# Editing a minibinder against a CBS domain-containing protein

Target, a CBS domain-containing protein from Chloroflexota: MNVADIMTANPVTITKGSSVYAALDLMAHVGCHHLPVIGSEGHLIGIISANDCRRALDWPILWHDHWREDKRAREITVGSMMTTAPIVIEPDAPAHEAARLMLSQDIRCLPVMRGETLVGILTTSDILMAFINMSKREADSPRVLADTTNSTR

Starting binder, 91 residues: MKRLKEEDVKELRKLAYILFDIADALEANEENDMFAMLLFYILVQQYYAKQNYVDEDDLTPEQKKEVNEIFKELLEEIFKEYPEFEKYYKI

Modelled complex:
Amino acid sequence: MNVADIMTANPVTITKGSSVYAALDLMAHVGCHHLPVIGSEGHLIGIISANDCRRALDWPILWHDHWREDKRAREITVGSMMTTAPIVIEPDAPAHEAARLMLSQDIRCLPVMRGETLVGILTTSDILMAFINMSKREADSPRVLADTTNSTR
Amino acid sequence: MKRLKEEDVKELRKLAYILFDIADALEANEENDMFAMLLFYILVQQYYAKQNYVDEDDLTPEQKKEVNEIFKELLEEIFKEYPEFEKYYKI
């Protein structure tokens, strides 16, 4: 399967001048943990995570939702906390190449780019869901039993 | 100095065998093996981060090195049972 088969297409984005508050609020509203950061011409310039935003506020992990009351959240910008020049992948790349990049580079999110155009975002949650969906089809399909090779020990 | 509690290592070992049993049942190929390896790495990070009262994104270089050592040791156990999976592991 390819990255495009399992990615989130047309992801919600944010600009570098936005506040950490705006980024966290948007992530909560959409239900995501990463936002691509888009520049003035619509080009990808970075990526920001919920943890980047919370780290900027120096909140303990047990206080995940108290950022709404922190006045610094409105003053710290996405641009000051984002990862610049993020590692990206193409939509036609094999999904295992994405998993290998995530593992080898210790990253949980890949912006999906076709040339200079952002077309999606791929996360470790997307990999987990793909693995679950393949496992569910195998458990429900007699063809898997017919195609099974010998297990090794 | 303690890397992980013994009970957490035992639980991680069980989870690793579940993930790689699933990958083996699907088909021993690069995609299924890489998915299982990535998911298992994330589990090791989560157990380690929980024990150290930190977020897994806030691990220090020393902590990441320790996580990587635990991950590799447990994978080597898995490769003894599933030797065909080792051919895709190039990290």

The site is largely helical. Target Ala99, Met102, Leu103, Ile127, Leu128, Phe131 and Met134 form a nonpolar surface, accompanied by Met1, His96 and the charged Arg55, Arg100, Asp106 and Arg108. The binder meets it mainly through helix 2. All structures and binding effects here come from prediction, not laboratory measurement.

Each candidate is built on and compared with the running best, initially the starting binder. Edits always refer to binder residues.

## Candidate 1

Problem: How does p.Ala23Val alter the interaction with the target?

Solution: The predicted interaction is greatly diminished, and the edit is dropped. Position 23 in helix 1 lies against target Phe131 either way, but with valine, binder Ile22 loses Phe131 and binder Leu26 loses target Met134. Binder Glu31 gains target His96. The branched side chain probably crowds a spot that fits a methyl group.

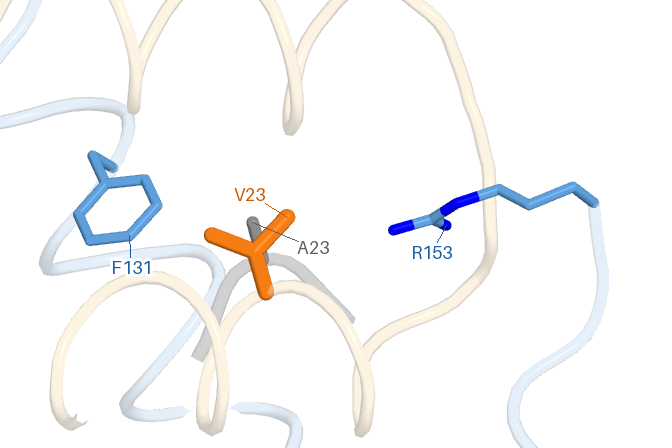
p.Ala23Val near target Phe131 and Arg153, with the old side chain gray, the new one orange and target residues blue. Throughout, dashed lines are the polar contacts of just the one model drawn; the discussion ignores those that don't recur across predictions.

## Candidate 2

Problem: What is the effect of p.Glu30Lys, p.Ile42Glu and p.Glu84Asp on binding?

Solution: Negative, and strongly so in the prediction; the running best stands. In helix 2, Glu30 forms a salt bridge with target Arg100, and Ile42 rests on target Arg108 and Thr124. Glu84 has no lasting target contact. The variant cannot be placed reliably. Lysine may repel Arg100 and glutamate may spoil nonpolar packing, but neither effect is isolated.

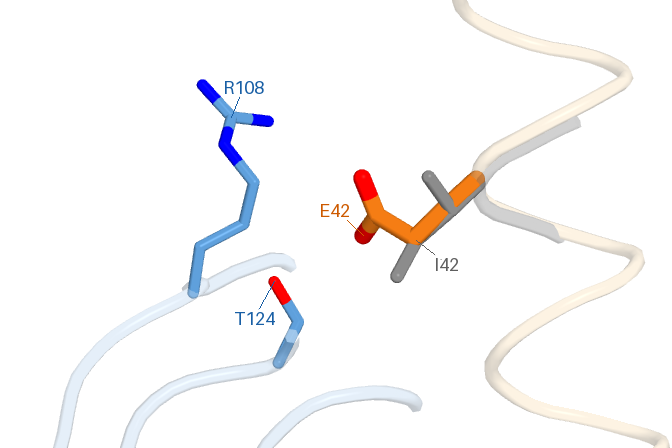
p.Ile42Glu beside target Arg108 and Thr124.

## Candidate 3

Problem: Is p.Asp57Gln bad news for binding?

Solution: Yes, predicted binding suffers, so aspartate stays. This loop residue contacts target Asn51 and hydrogen-bonds through its backbone to target Arg55. Glutamine only grazes them and Arg108, while binder Tyr41 loses target Asp106. A short, negative side chain plausibly suits this arginine-rich edge better.

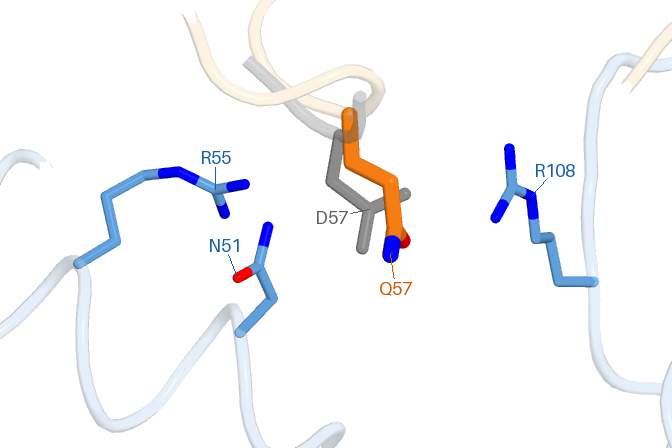
p.Asp57Gln with target Asn51, Arg55 and Arg108.

## Candidate 4

Problem: Do p.Glu30Trp, p.Leu39Gln and p.Tyr88Thr make the binder stickier?

Solution: No, it is predicted to be far less sticky, and none is kept. In the running best, Glu30 pairs with target Arg100, the backbone of Tyr88 in helix 4 hydrogen-bonds to that arginine, and Leu39 in helix 2 covers target Leu128 and Phe131. No dependable binding arrangement emerges for the variant. Burying polar glutamine at 39 could be costly, though the edits cannot be judged separately.

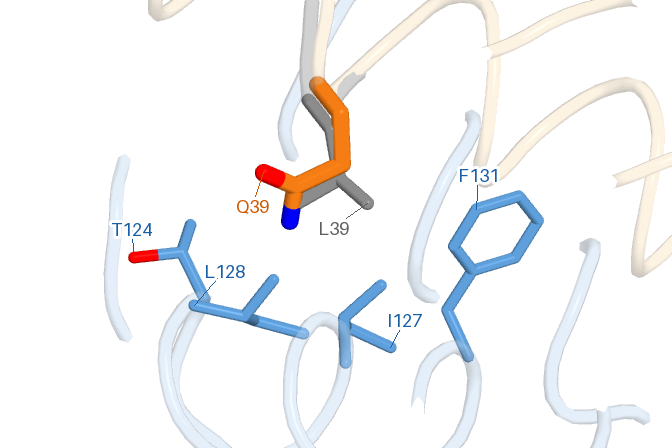
p.Leu39Gln, overlaid on the earlier pose, among target Thr124, Ile127, Leu128 and Phe131.

## Candidate 5

Problem: If the binder carried p.Glu30Lys, p.Leu38Gly and p.Glu81Asp, would binding get stronger?

Solution: No, it is expected to weaken sharply, and the set is discarded. Leu38 in helix 2 nestles among target Ala99, Met102, Leu103 and Ile127, whereas Glu81 in helix 3 has no regular partner on the target. The variant's placement is uncertain. Glycine could leave a cavity and loosen the helix, but the charge reversal beside target Arg100 may also contribute.

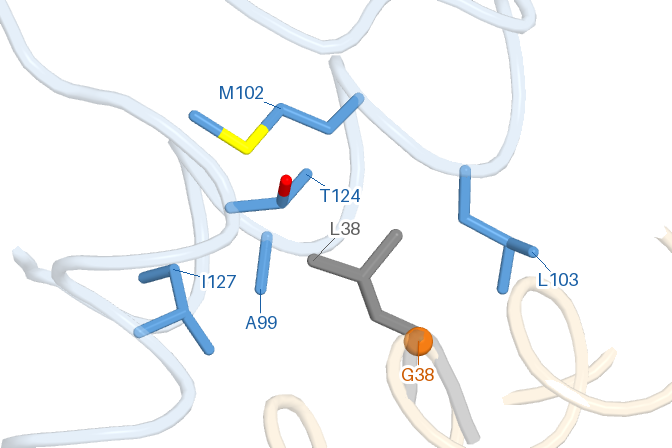
p.Leu38Gly, superposed on the earlier pose, with target Ala99, Met102, Leu103 and Ile127.

## Candidate 6

Problem: Briefly, what does p.Glu31Phe do to binding?

Solution: It severely impairs predicted binding and is not adopted. Glu31 in helix 2 touches target Met1 and hydrogen-bonds to its backbone. With phenylalanine, no convincing complex is found. The ring cannot make that bond and may be too bulky here.

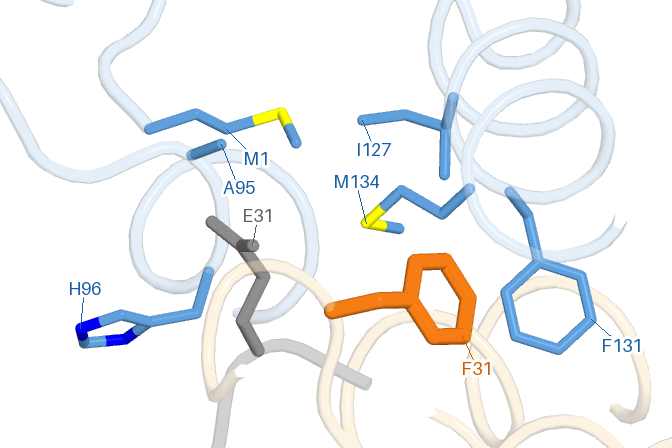
p.Glu31Phe, overlaid on the earlier pose, near target Met1, Ala95, His96 and Met134.

## Candidate 7

Problem: How does p.Met34Trp change the interaction?

Solution: The computed interaction is diminished, so methionine remains. Met34 in helix 2 lies across target His96, Ala99 and Arg100. Tryptophan trades Ala99 for Leu103, while binder Glu30 loses its Arg100 salt bridge and binder Ala23 leaves target Phe131. The rigid ring seems to fit less well than a flexible chain.

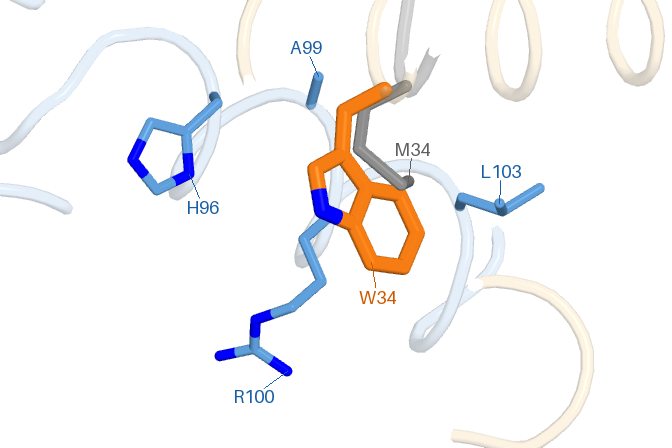
p.Met34Trp against target His96, Ala99, Arg100 and Leu103.

## Candidate 8

Problem: How does p.Leu15Gln affect binding?

Solution: Positively, according to the prediction, and this becomes the running best. Neither side chain at this helix 1 position holds a steady contact with the target, so the contacts do not explain the gain.

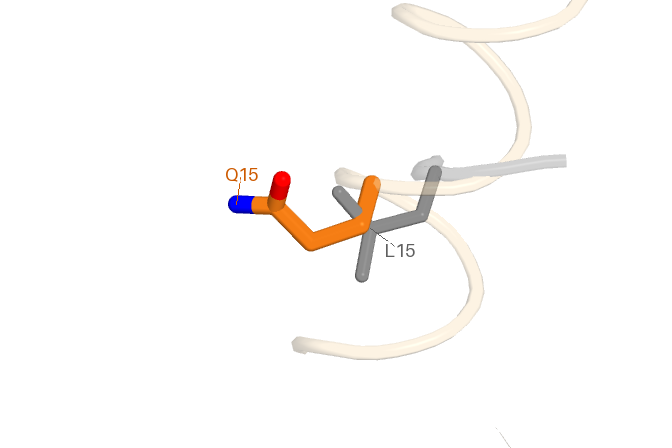
p.Leu15Gln, with no target residue close enough to draw.

## Candidate 9

Problem: Are p.Leu26Gln, p.Glu30Pro and p.Glu84Arg bad news for binding?

Solution: No, good news: predicted binding rises, and all three join the running best. Loop residue 26 exchanges target Phe131, Met134 and Glu138 for Ser135. Pro30 keeps target His96 but gives up the Arg100 salt bridge, and residue 84 still has no stable target contact.

Binder Met34 gains target Leu103 and binder Phe35 gains target Ala130, although binder Glu31 loses its hydrogen bond to target Met1. Proline, often comfortable near the start of a helix, may help seat helix 2, but no single edit can take the credit.

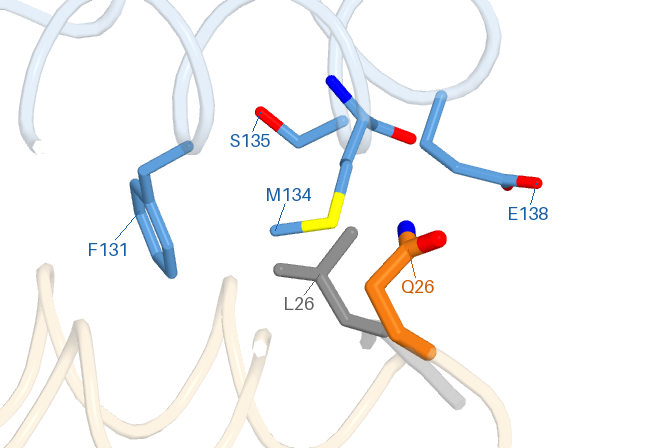
p.Leu26Gln near target Phe131, Met134, Ser135 and Glu138.

## Candidate 10

Problem: Does p.Leu38Thr make the binder stickier?

Solution: No, it is modelled as much less sticky, and leucine is retained. Leu38 fills the space between target Ala99, Met102, Leu103 and Ile127, and the threonine variant has no reliable docking position. This isolates residue 38. Like glycine, threonine is probably too small for the pocket, and it also brings a hydroxyl into nonpolar surroundings.

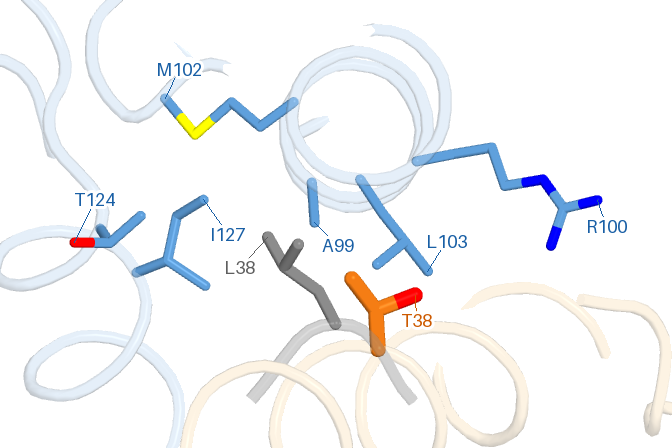
p.Leu38Thr, superposed on the earlier pose, among target Ala99, Met102, Leu103 and Ile127.

## Candidate 11

Problem: With p.Asn32Trp, p.Glu56Gln and p.Asp57Gln, would binding get stronger?

Solution: No, it is predicted to weaken, leaving the running best unchanged. Asn32 in helix 2 only brushes target Phe131 and Met134, whereas tryptophan presses on both and on Ser135. Loop residues Glu56 and Asp57 form salt bridges with target Arg108 in the running best; the glutamines merely touch it. Binder Ala23 also loses Phe131. The missing charges are a plausible cause, consistent with candidate 3, but tryptophan may share responsibility.

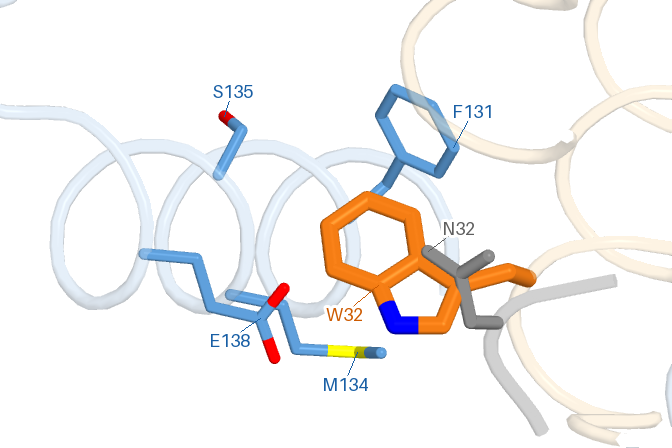
p.Asn32Trp beside target Phe131, Met134, Ser135 and Glu138.

## Candidate 12

Problem: Briefly, what does p.Glu31Asp mean for binding?

Solution: It improves predicted binding and enters the running best. Here Glu31 simply rests on target Met1 and His96. Aspartate keeps the His96 contact and hydrogen-bonds to the backbone of Met1 and His96. The shorter chain apparently positions its carboxylate better, outweighing contacts lost by binder Gln26, Asp55 and Asp58.

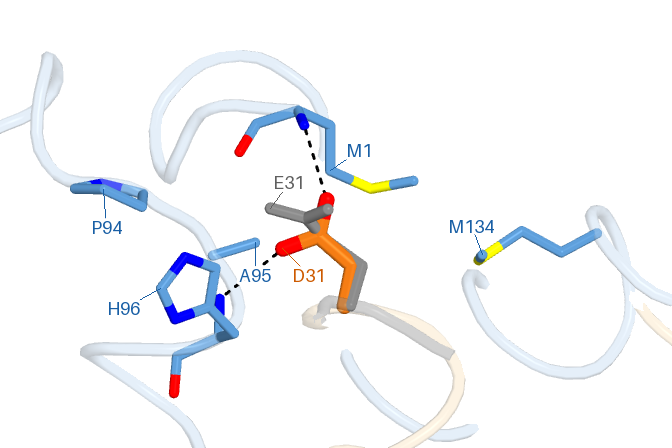
p.Glu31Asp with target Met1, Pro94, Ala95 and His96.

## Candidate 13

Problem: How does p.Asn32Ala alter the interaction?

Solution: It leaves the predicted interaction essentially unaltered and is not carried forward. Asn32 now leans on target Met134, while alanine only skims Met134 and Phe131. Binder Ala36 gains Phe131 as binder Ala23 loses it, and binder Ile22 reaches target Ser135. The asparagine side chain appears dispensable.

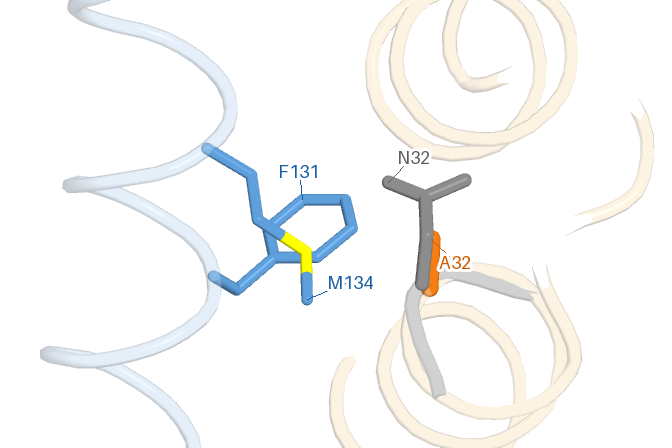
p.Asn32Ala near target Phe131 and Met134.

## Candidate 14

Problem: What is the effect of p.Ile18Gln on binding?

Solution: Neutral, as computed, so isoleucine stays. Ile18 in helix 1 meets target Val144, which glutamine hardly reaches. Binder Ile42 and Gln46 pick up target Thr148. Either the Val144 contact matters little or these gains offset it.

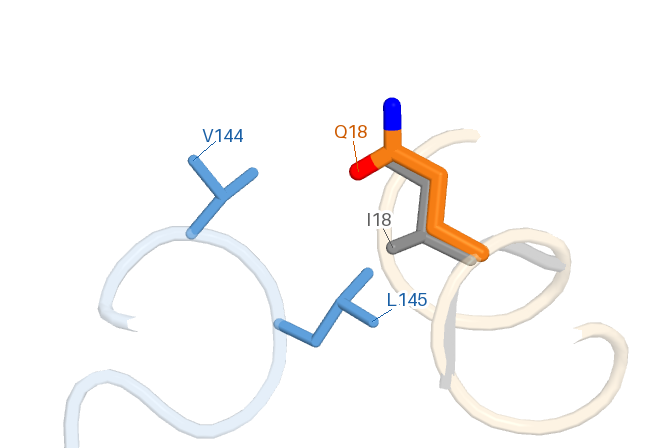
p.Ile18Gln beside target Val144 and Leu145.

## Candidate 15

Problem: Is p.Ala36Gln bad news for binding?

Solution: Yes, predicted binding suffers badly, and the edit is rejected. Ala36 in helix 2 makes only glancing contact with target Phe131. Glutamine lies against the ring, but binder Ile22 and Ala23 both lose it. The longer chain probably displaces helix 1 from Phe131, a cost that a new contact between binder Tyr89 and target Leu103 does not repay.

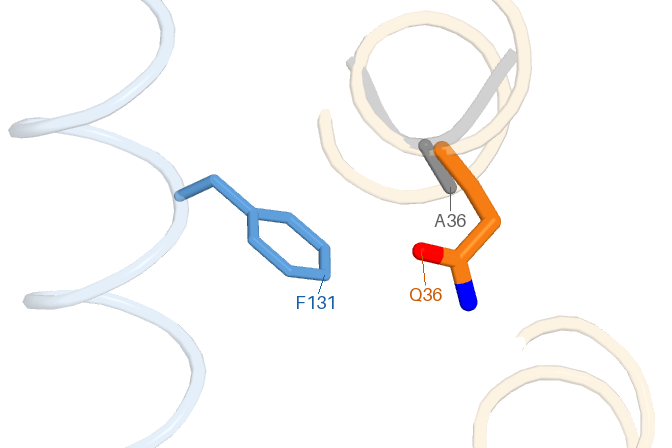
p.Ala36Gln next to target Phe131.

## The final design

The overall best is candidate 12, carrying p.Leu15Gln, p.Leu26Gln, p.Glu30Pro, p.Glu31Asp and p.Glu84Arg. It is predicted to bind far better than the starting binder, with a confidently modelled interface.

Final sequence: MKRLKEEDVKELRKQAYILFDIADAQEANPDNDMFAMLLFYILVQQYYAKQNYVDEDDLTPEQKKEVNEIFKELLEEIFKEYPRFEKYYKI

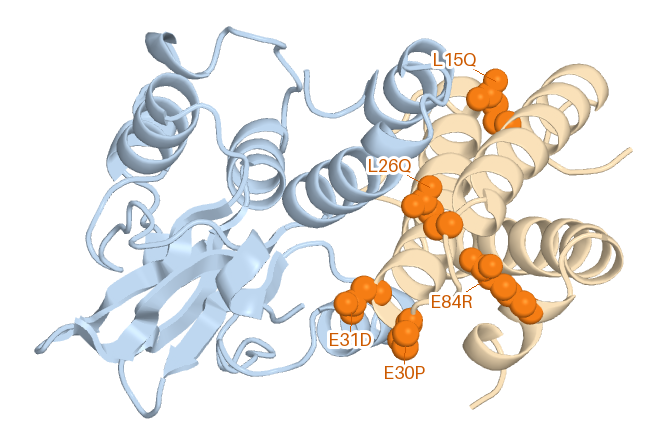
The final complex, with the target pale blue, the binder pale orange and side chains that differ from the start as orange spheres.

## What this target wants

The predictions favor a nonpolar face on binder helix 2. Met34, Phe35, Leu38 and Leu39 cover the target surface from Ala99 and Leu103 to Ile127 and Phe131, with Tyr41 and Ile42 extending the contact. Position 38 needs leucine-like nonpolar bulk, and flexible methionine is preferred to tryptophan at 34. Phe35 is extensively engaged, though never varied.

Around target Phe131, the predictions favor small residues at binder positions 23 and 36, leaving room for Leu19 and Ile22 against the ring.

At the edges, they favor a short acid at binder 31, facing target Met1 and His96, and an acidic loop at 56 to 58, facing target Arg108 and Arg55. Binder Gln45 and Lys64 supply polar partners for target Asp106. The salt bridge from binder 30 to target Arg100 can be given up, at least alongside the edits at 26 and 84, and positions 18 and 32 tolerate the single edits tried.

The changes to avoid, on these predictions, are shrinking Leu38, enlarging Ala23 or Ala36, placing bulky rings at 31 or 34, and neutralizing Asp57.